Substitutions in a nanobody against a DUF86 domain-containing protein

Target, a DUF86 domain-containing protein from Actinomycetota: MRADTQLLDDVLAASAAIESHLTRGTLADGLVFDAVRVRLSEIGEAVKDIDPTLLANEPDIPWIDVARMRDHLAHRYFDTDHAIVSATVEYDLPPLIAAVQRLKTSGQN

Starting nanobody, numbered sequentially along the chain: QLQLVESGGGLVQAGGSMRLSCAASRNIIAYYVGWHRQAPGKQRELVAKIFLDDTDYADSVKGRFTISRDNTKNTVYLQMNSLKVEDTAVYYCAAGLGFTPGQYWGQGTQVTVSS

Structure prediction before any mutation:
Amino acid sequence: MRADTQLLDDVLAASAAIESHLTRGTLADGLVFDAVRVRLSEIGEAVKDIDPTLLANEPDIPWIDVARMRDHLAHRYFDTDHAIVSATVEYDLPPLIAAVQRLKTSGQN
Amino acid sequence: QLQLVESGGGLVQAGGSMRLSCAASRNIIAYYVGWHRQAPGKQRELVAKIFLDDTDYADSVKGRFTISRDNTKNTVYLQMNSLKVEDTAVYYCAAGLGFTPGQYWGQGTQVTVSS
């Protein structure tokens, strides 16, 4: 329980850091891009450690794909990494944040 | 505007094999691409999806179906082996940016498995 709460908070903190990085520049800036990529990898790593039965309460989020984020952003995919990062930030991050906030509320004991 | 065209469907006997193709009008390397199917009277279901080197399958097709891609041809394939009558459906190719393929859809190709 406490470990899952910490991991959910880590996801929200990394998401907030992404938003902060994007107020300072765009993904065309290599420093901003690298910072956002690191935060997405942190989100994927945190999700790997969350109890799957808790994540099952939010079945519309494809948690297995979230957990794969670090591997998807590895160097061997670098020609496609800007498209992946942009799409994840634009399309996947907002519903992920909302789902994590709901899991925090329902998981408090 | 991404266009997807499925091909390869038709009639096959149970136990047989068939390969479906989904040709994209442009580069889809950064897209999640998937095959869905819809049998008469049933809801459309995701059968397989591919992103980069990762593949995922519905339990009903694991071990029988294989999704693959050829990025030089902008084409995704579904190899279907050990076909069963319950695999009879219209098969749709779908693609999207983000985790769930569904921004763009093909028109579908009929697969009919006869006993």
């Amino acid at each position: 329980m406490r470990a899952d709460t910490q991991l959910l908070d880590d996801v929200l903190a990394a998401s907030a850091a992404i938003e902060s990085h994007l107020t300072r520049g765009t993904l065309a800036d290599g420093l901003v891009f690298d910072a956002v990529r690191v935060r997405l990898s942190e989100i994927g790593e945190a999700v790997k450690d969350i109890d799957p039965t808790l994540l099952a309460n939010e079945p519309d989020i494809p948690w297995i794909d979230v957990a794969r984020m670090r591997d998807h952003l590895a160097h061997r995919y670098f020609d496609t990494d800007h498209a992946i990062v942009s799409a994840t930030v634009e399309y996947d991050l907002p519903p992920l944040i909302a789902a994590v906030q709901r899991l925090k509320t329902s998981g408090q004991n | 505007q991404l266009q997807l065209v499925e091909s390869g469907g038709g009639l096959v006997q149970a136990g047989g094999s068939m390969r479906l193709s989904c040709a994209a009008s442009r580069n889809i390397i950064a897209y999640y691409v998937g095959w869905h199917r819809q049998a008469p009277g049933k809801q459309r279901e995701l059968v397989a999806k591919i992103f980069l080197d990762d593949t995922d399958y519905a339990d009903s097709v694991k071990g029988r179906f294989t999704i693959s891609r050829d990025n030089t041809k902008n084409t995704v394939y579904l190899q279907m082996n050990s076909l069963k009558v319950e695999d009879t459906a219209v098969y749709y190719c779908a693609a999207g940016l983000g985790f769930t393929p569904g921004q763009y859809w093909g028109q579908g190709t009929q697969v009919t498995v006869s006993s």

All structures and outcomes here are computed predictions, untested by experiment.

Do Y to P at position 32, F to N at 51 and L to Y at 52 improve the nanobody's complementarity with the target? In the starting design, the initial reference, Y32 touches target D65, F51 and L52 rest against target H72 and I84, and L52 also reaches target Y77.

Result: No, predicted binding worsens sharply, and no reliable pose emerges. Lost aromatic packing may contribute.

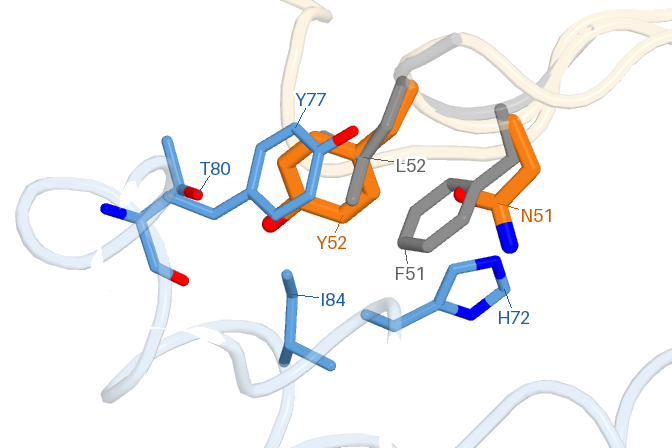
L52Y and F51N overlaid on the reference pose near target H72 and I84, with old side chains gray, new ones orange and target residues blue. Only one of the repeated predictions is pictured each time, with dashes for its possible hydrogen bonds; the text goes by what most predictions agree on, which may be fewer bonds.

How is the favourability of binding affected by I to E at position 29, L to Q at 97 and T to R at 100? The old residues respectively contact target T80, contact target Y91 and graze target P62.

Result: It is predicted to rise, and this design becomes the reference. Binder E29 keeps the target T80 contact, Q97 only brushes target A87, and R100 takes over at target Y91, perhaps because its long side chain suits an aromatic surface. Binder L52 and D53 lose contact with target Y77. No substitution can be credited alone.

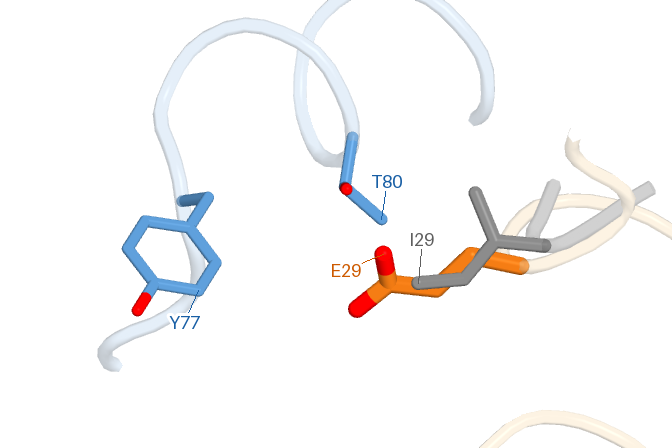
I29E near target Y77 and T80.

Up, down or flat: binding after L to D at position 52, D to Q at 54 and T to Q at 55? Binder L52 lies against target H72 and I84, D54 forms a salt bridge with target R68 and a hydrogen bond with target H72, and T55 grazes target R68.

Result: Far down in the prediction, with no dependable placement. Removing both hydrophobic packing and a charge pair is a plausible cause.

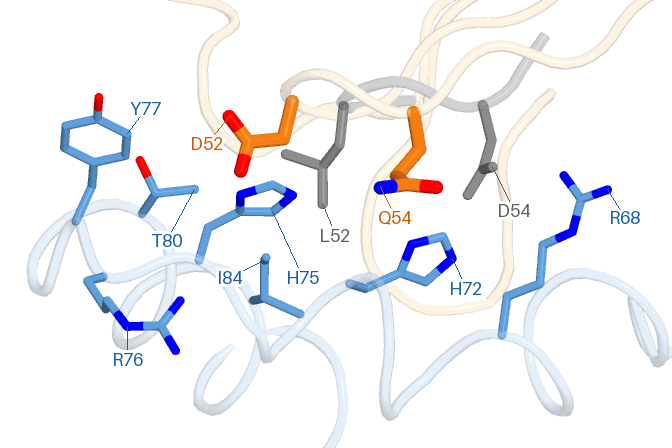
L52D and D54Q near target R68, H72 and I84.

Could you tell me whether D to K at position 54 improves affinity? It replaces the aspartate paired with target R68 and H72.

Result: No, predicted affinity drops. Lysine still lies against target R68, but the salt bridge and hydrogen bond disappear, suggesting that this site prefers an acid.

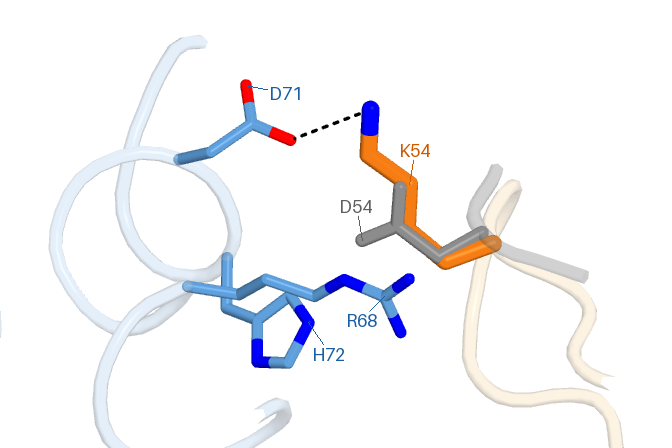
D54K near target R68 and H72.

What happens to binding with Y to H at position 32, F to K at 99 and R to W at 100? Binder Y32 touches target D65, F99 sits among target P62, D65, V66 and D92, and R100 meets target Y91.

Result: It is predicted to fall steeply, leaving the pose uncertain. Lysine may be ill suited to the partly nonpolar site around binder position 99.

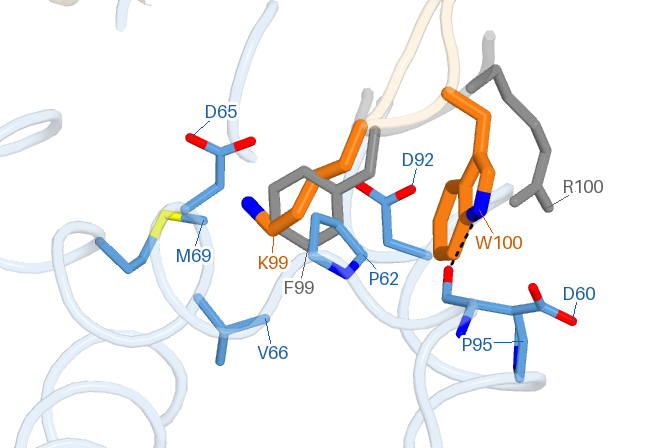
F99K and R100W near target P62, V66 and D92.

Do Q to I at position 97, G to T at 98 and F to Y at 99 improve complementarity? In this loop, CDR3, Q97 and G98 skim target A87, G98 also skims target D92, and F99 nestles beside target V66.

Result: No, modelled binding is much worse. There is no trustworthy pose, but the added bulk could crowd the loop.

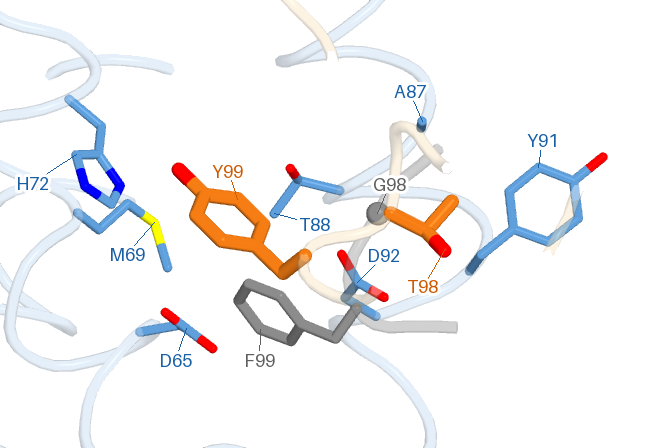
F99Y and G98T near target M69, A87 and D92.

How does F to S at position 99 affect the favourability of binding? Phenylalanine contacts target P62, D65, V66 and D92, with a backbone hydrogen bond to the last.

Result: Computed favourability goes down. Serine keeps target P62 and the backbone bond, and adds a hydrogen bond to target D92, but loses the remaining packing. Binder Q97 gains target Y91 while E29 loses target T80. The extra bond apparently cannot replace nonpolar bulk.

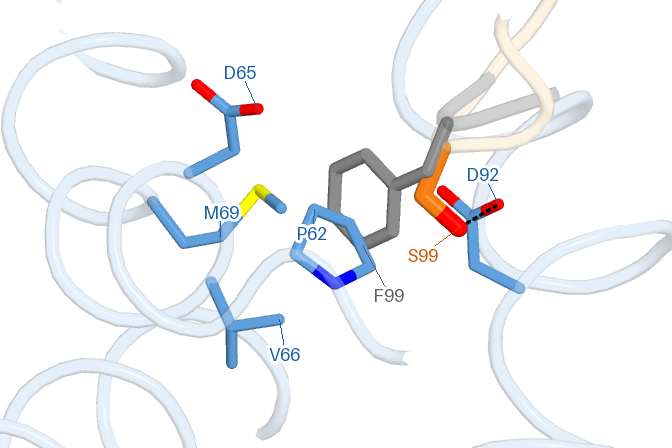
F99S near target P62, V66 and D92.

Up, down or flat: binding after E to R at position 29, L to W at 52 and Q to V at 97? Binder E29 touches target T80, L52 meets target H72 and I84, and Q97 brushes target A87.

Result: Sharply down, as modelled, with no settled pose. Tryptophan's size or the charge reversal could be responsible.

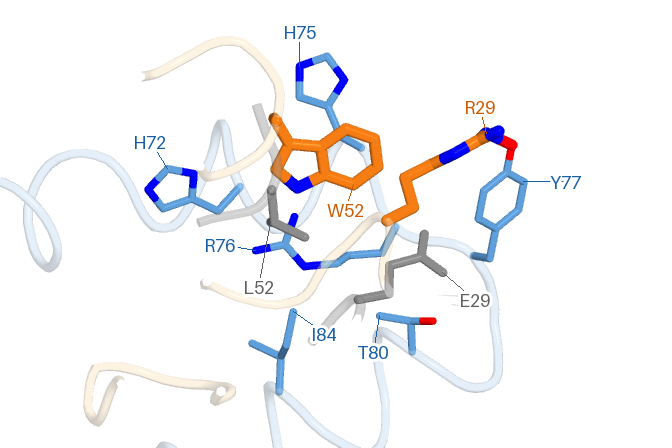
L52W and E29R near target H72, T80 and I84.

Would D to G at position 54 improve affinity? The aspartate lies along target R68, pairs with its charge and hydrogen-bonds to target H72.

Result: No, expected affinity drops greatly, and placement becomes uncertain. Glycine may fare worse than lysine because it also removes side-chain packing and loosens the loop.

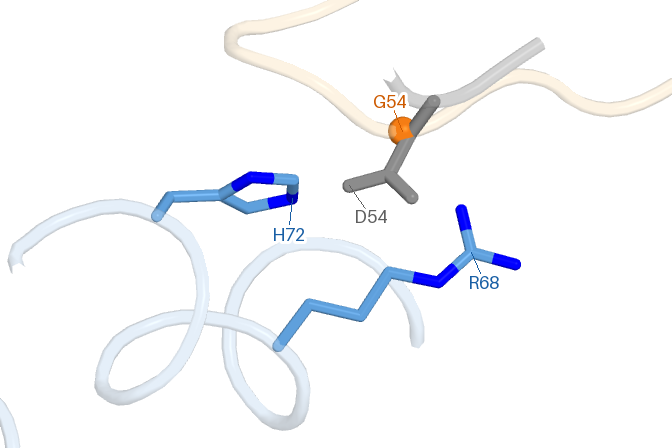
D54G near target R68 and H72.

What happens to binding with E to D at position 29, R to S at 100 and G to R at 102? Binder E29 touches target T80 and R100 target Y91, while G102 has no stable contact.

Result: A large fall is predicted, without a convincing pose. The shorter side chains at 29 and 100 may miss their partners.

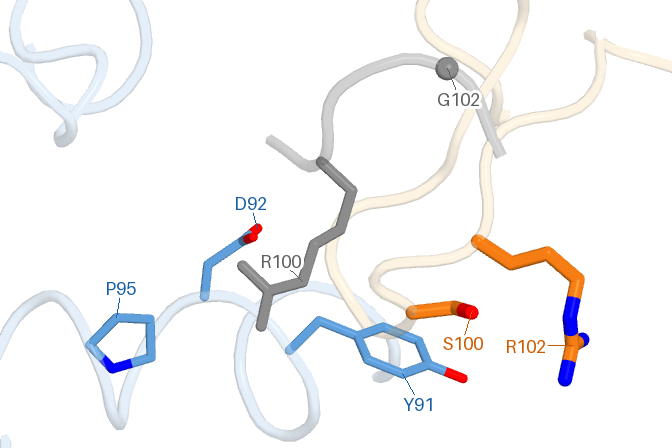
R100S and G102R overlaid on the reference pose near target Y91 and D92.

Do E to P at position 29, G to Y at 98 and R to L at 100 improve complementarity? Binder E29 meets target T80, G98 grazes target A87 and D92, and R100 leans on target Y91.

Result: No, predicted binding worsens greatly, and the pose is unresolved. Tyrosine may not fit where glycine sits.

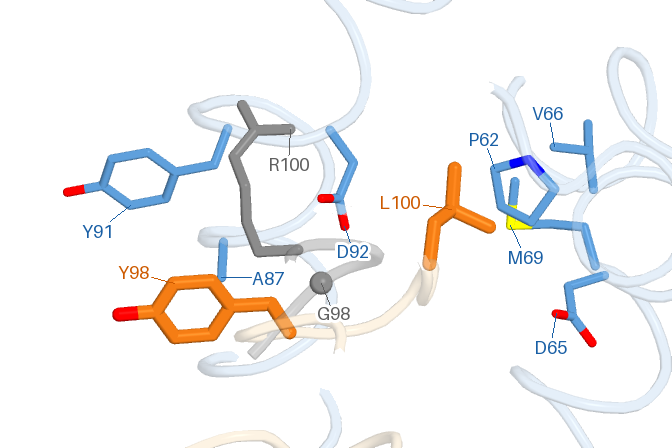
G98Y and R100L near target A87, Y91 and D92.

How is the favourability of binding affected by R to P at position 100? The arginine rests against target Y91.

Result: It falls sharply in the prediction. Proline makes no lasting target contact, and binder E29 loses target T80. Both lost packing and a constrained backbone could matter.

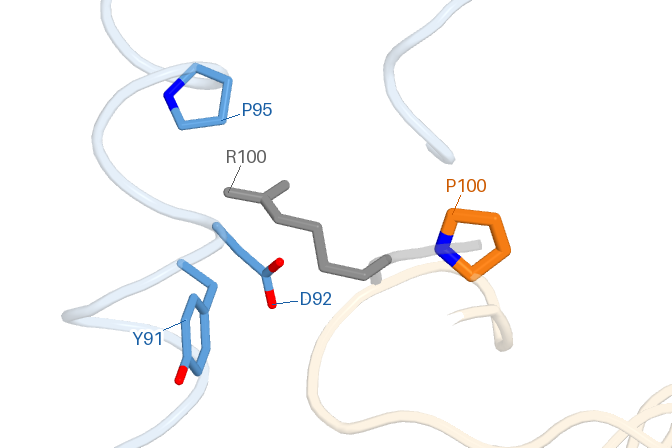
R100P near target Y91 and D92.

Up, down or flat: binding after E to T at position 29, D to Q at 54 and T to D at 55? Binder E29 touches target T80, D54 engages target R68 and H72, and T55 skims target R68.

Result: Far down, as computed, with no reliable placement. A neighbouring acid apparently does not make up for these losses.

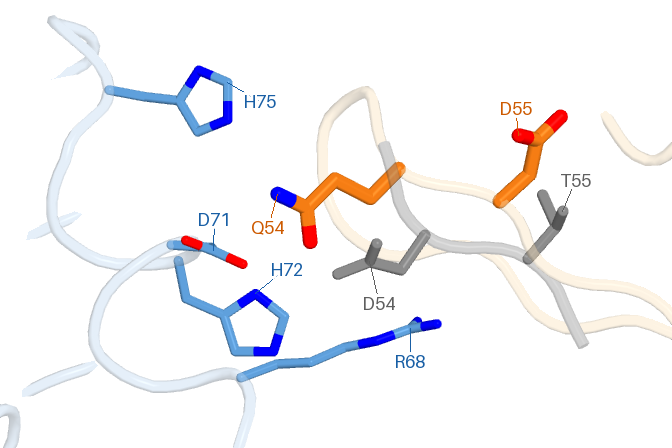
D54Q and T55D near target R68 and H72.

Could you tell me whether P to L at position 101 improves affinity? The proline has no consistent target contact.

Result: Yes, predicted affinity improves, and L101 joins the reference. Leucine has no consistent contact either, so the contacts do not explain the gain.

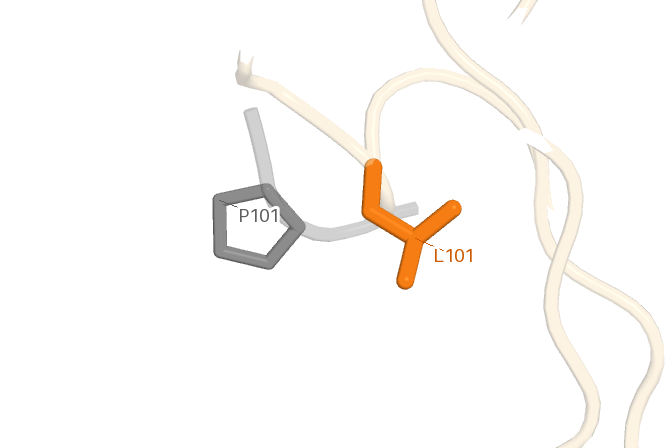
P101L, with no target residue close enough to draw.

What happens to binding with Y to M at position 32, Q to E at 97 and F to L at 99? Binder Y32 touches target D65, Q97 brushes target A87, and F99 now contacts target P62, D65, V66, M69 and D92.

Result: It is predicted to rise, and all three enter the reference. Binder M32 and L99 keep their predecessors' contacts, E97 grazes target A87 and Y91, and K49 comes near the like-charged target R68. Leucine seems an adequate replacement for the ring, but these contacts do not explain the improvement.

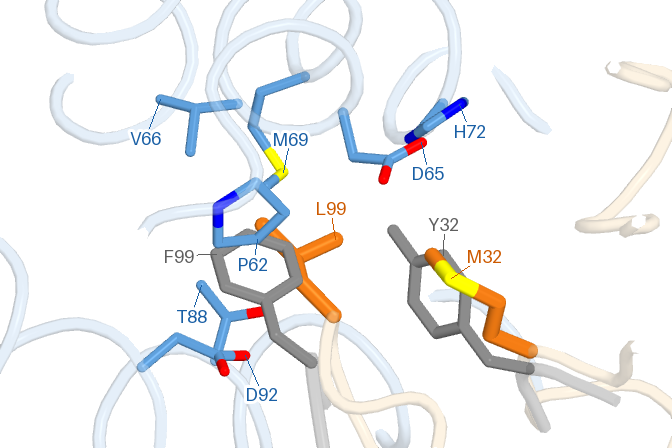
F99L and Y32M near target D65, V66, M69 and D92.

Does A to T at position 30 improve complementarity? The alanine lightly touches target T80, A83 and I84.

Result: Predicted binding is about the same, so the reference keeps alanine. Threonine sits more firmly against target T80 and A83, without evident benefit.

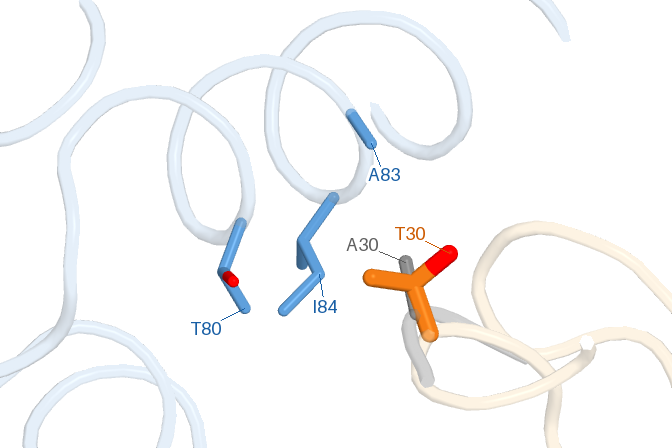
A30T near target T80, A83 and I84.

How is the favourability of binding affected by E to D at position 97, G to K at 98 and L to I at 99? Binder E97 skims target A87 and Y91, G98 skims target A87, T88 and D92, and L99 fills the site around target V66 and M69.

Result: It is predicted to drop steeply, with no dependable pose. Crowding by lysine or isoleucine's different branching might contribute.

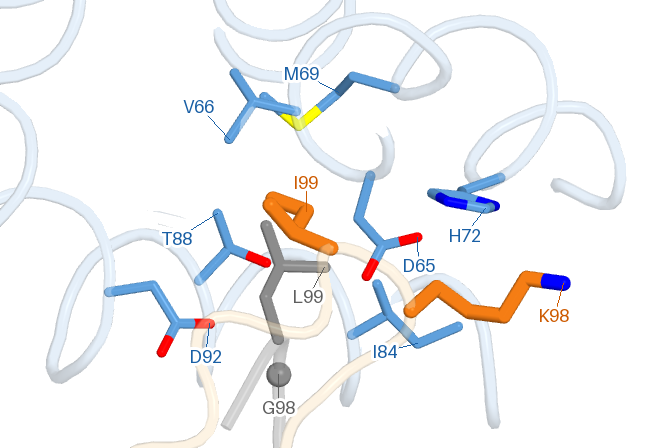
L99I and G98K near target M69, T88 and D92.

Up, down or flat: binding after M to H at position 32, F to D at 51 and L to D at 52? Binder M32 touches target D65, F51 and L52 cover target H72 and I84, and L52 also reaches target H75.

Result: Far down in the model, with the pose in doubt. Burying two carboxylates against target I84 would probably be costly.

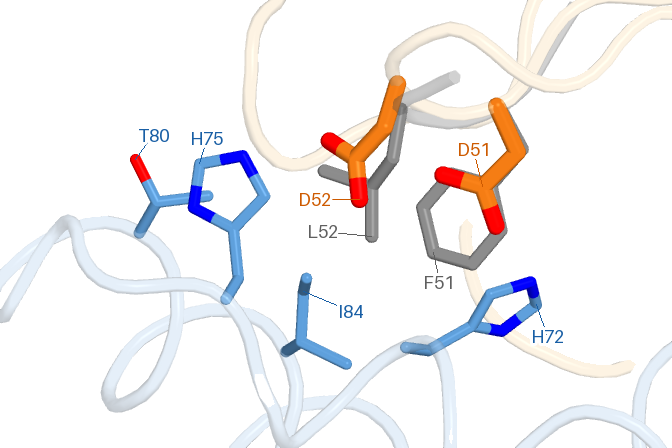
L52D and F51D overlaid on the reference pose near target H72 and I84.

The best design overall carries E29, M32, E97, L99, R100 and L101. It is predicted to bind far better than the start, with moderate confidence in its interface.

Its sequence: QLQLVESGGGLVQAGGSMRLSCAASRNIEAYMVGWHRQAPGKQRELVAKIFLDDTDYADSVKGRFTISRDNTKNTVYLQMNSLKVEDTAVYYCAAGEGLRLGQYWGQGTQVTVSS

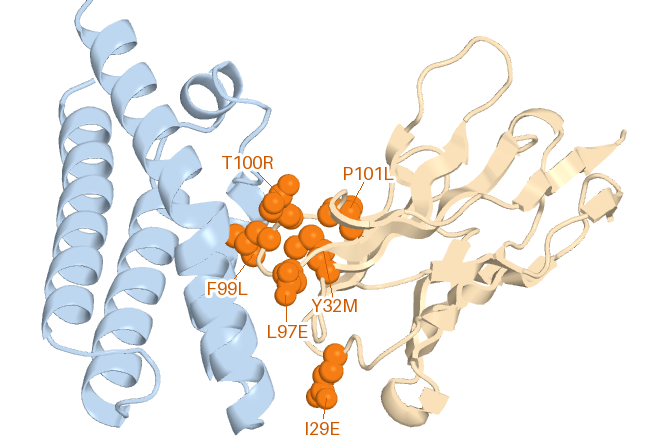
The final complex, with the target pale blue, the binder pale orange and side chains that differ from the start as orange spheres.

In the binder's CDR2, the predictions favour an aspartate at 54 facing target R68 and H72. They also point to hydrophobic residues at 51 and 52 against target H72 and I84, though these change only in combinations. Binder K49 and D56 form salt bridges with target D65 and R68 respectively but are never varied. In CDR1, methionine or tyrosine at 32 can lie against target D65.

In CDR3, the predictions favour leucine or phenylalanine at 99, among target P62, V66 and M69 with a backbone hydrogen bond to target D92. They also favour arginine at 100 against target Y91 and, for unclear reasons, leucine over proline at 101. They argue against lysine or glycine at 54, serine at 99 and proline at 100. Binder G98 looks worth keeping, since every design replacing it fares far worse, although always alongside other substitutions.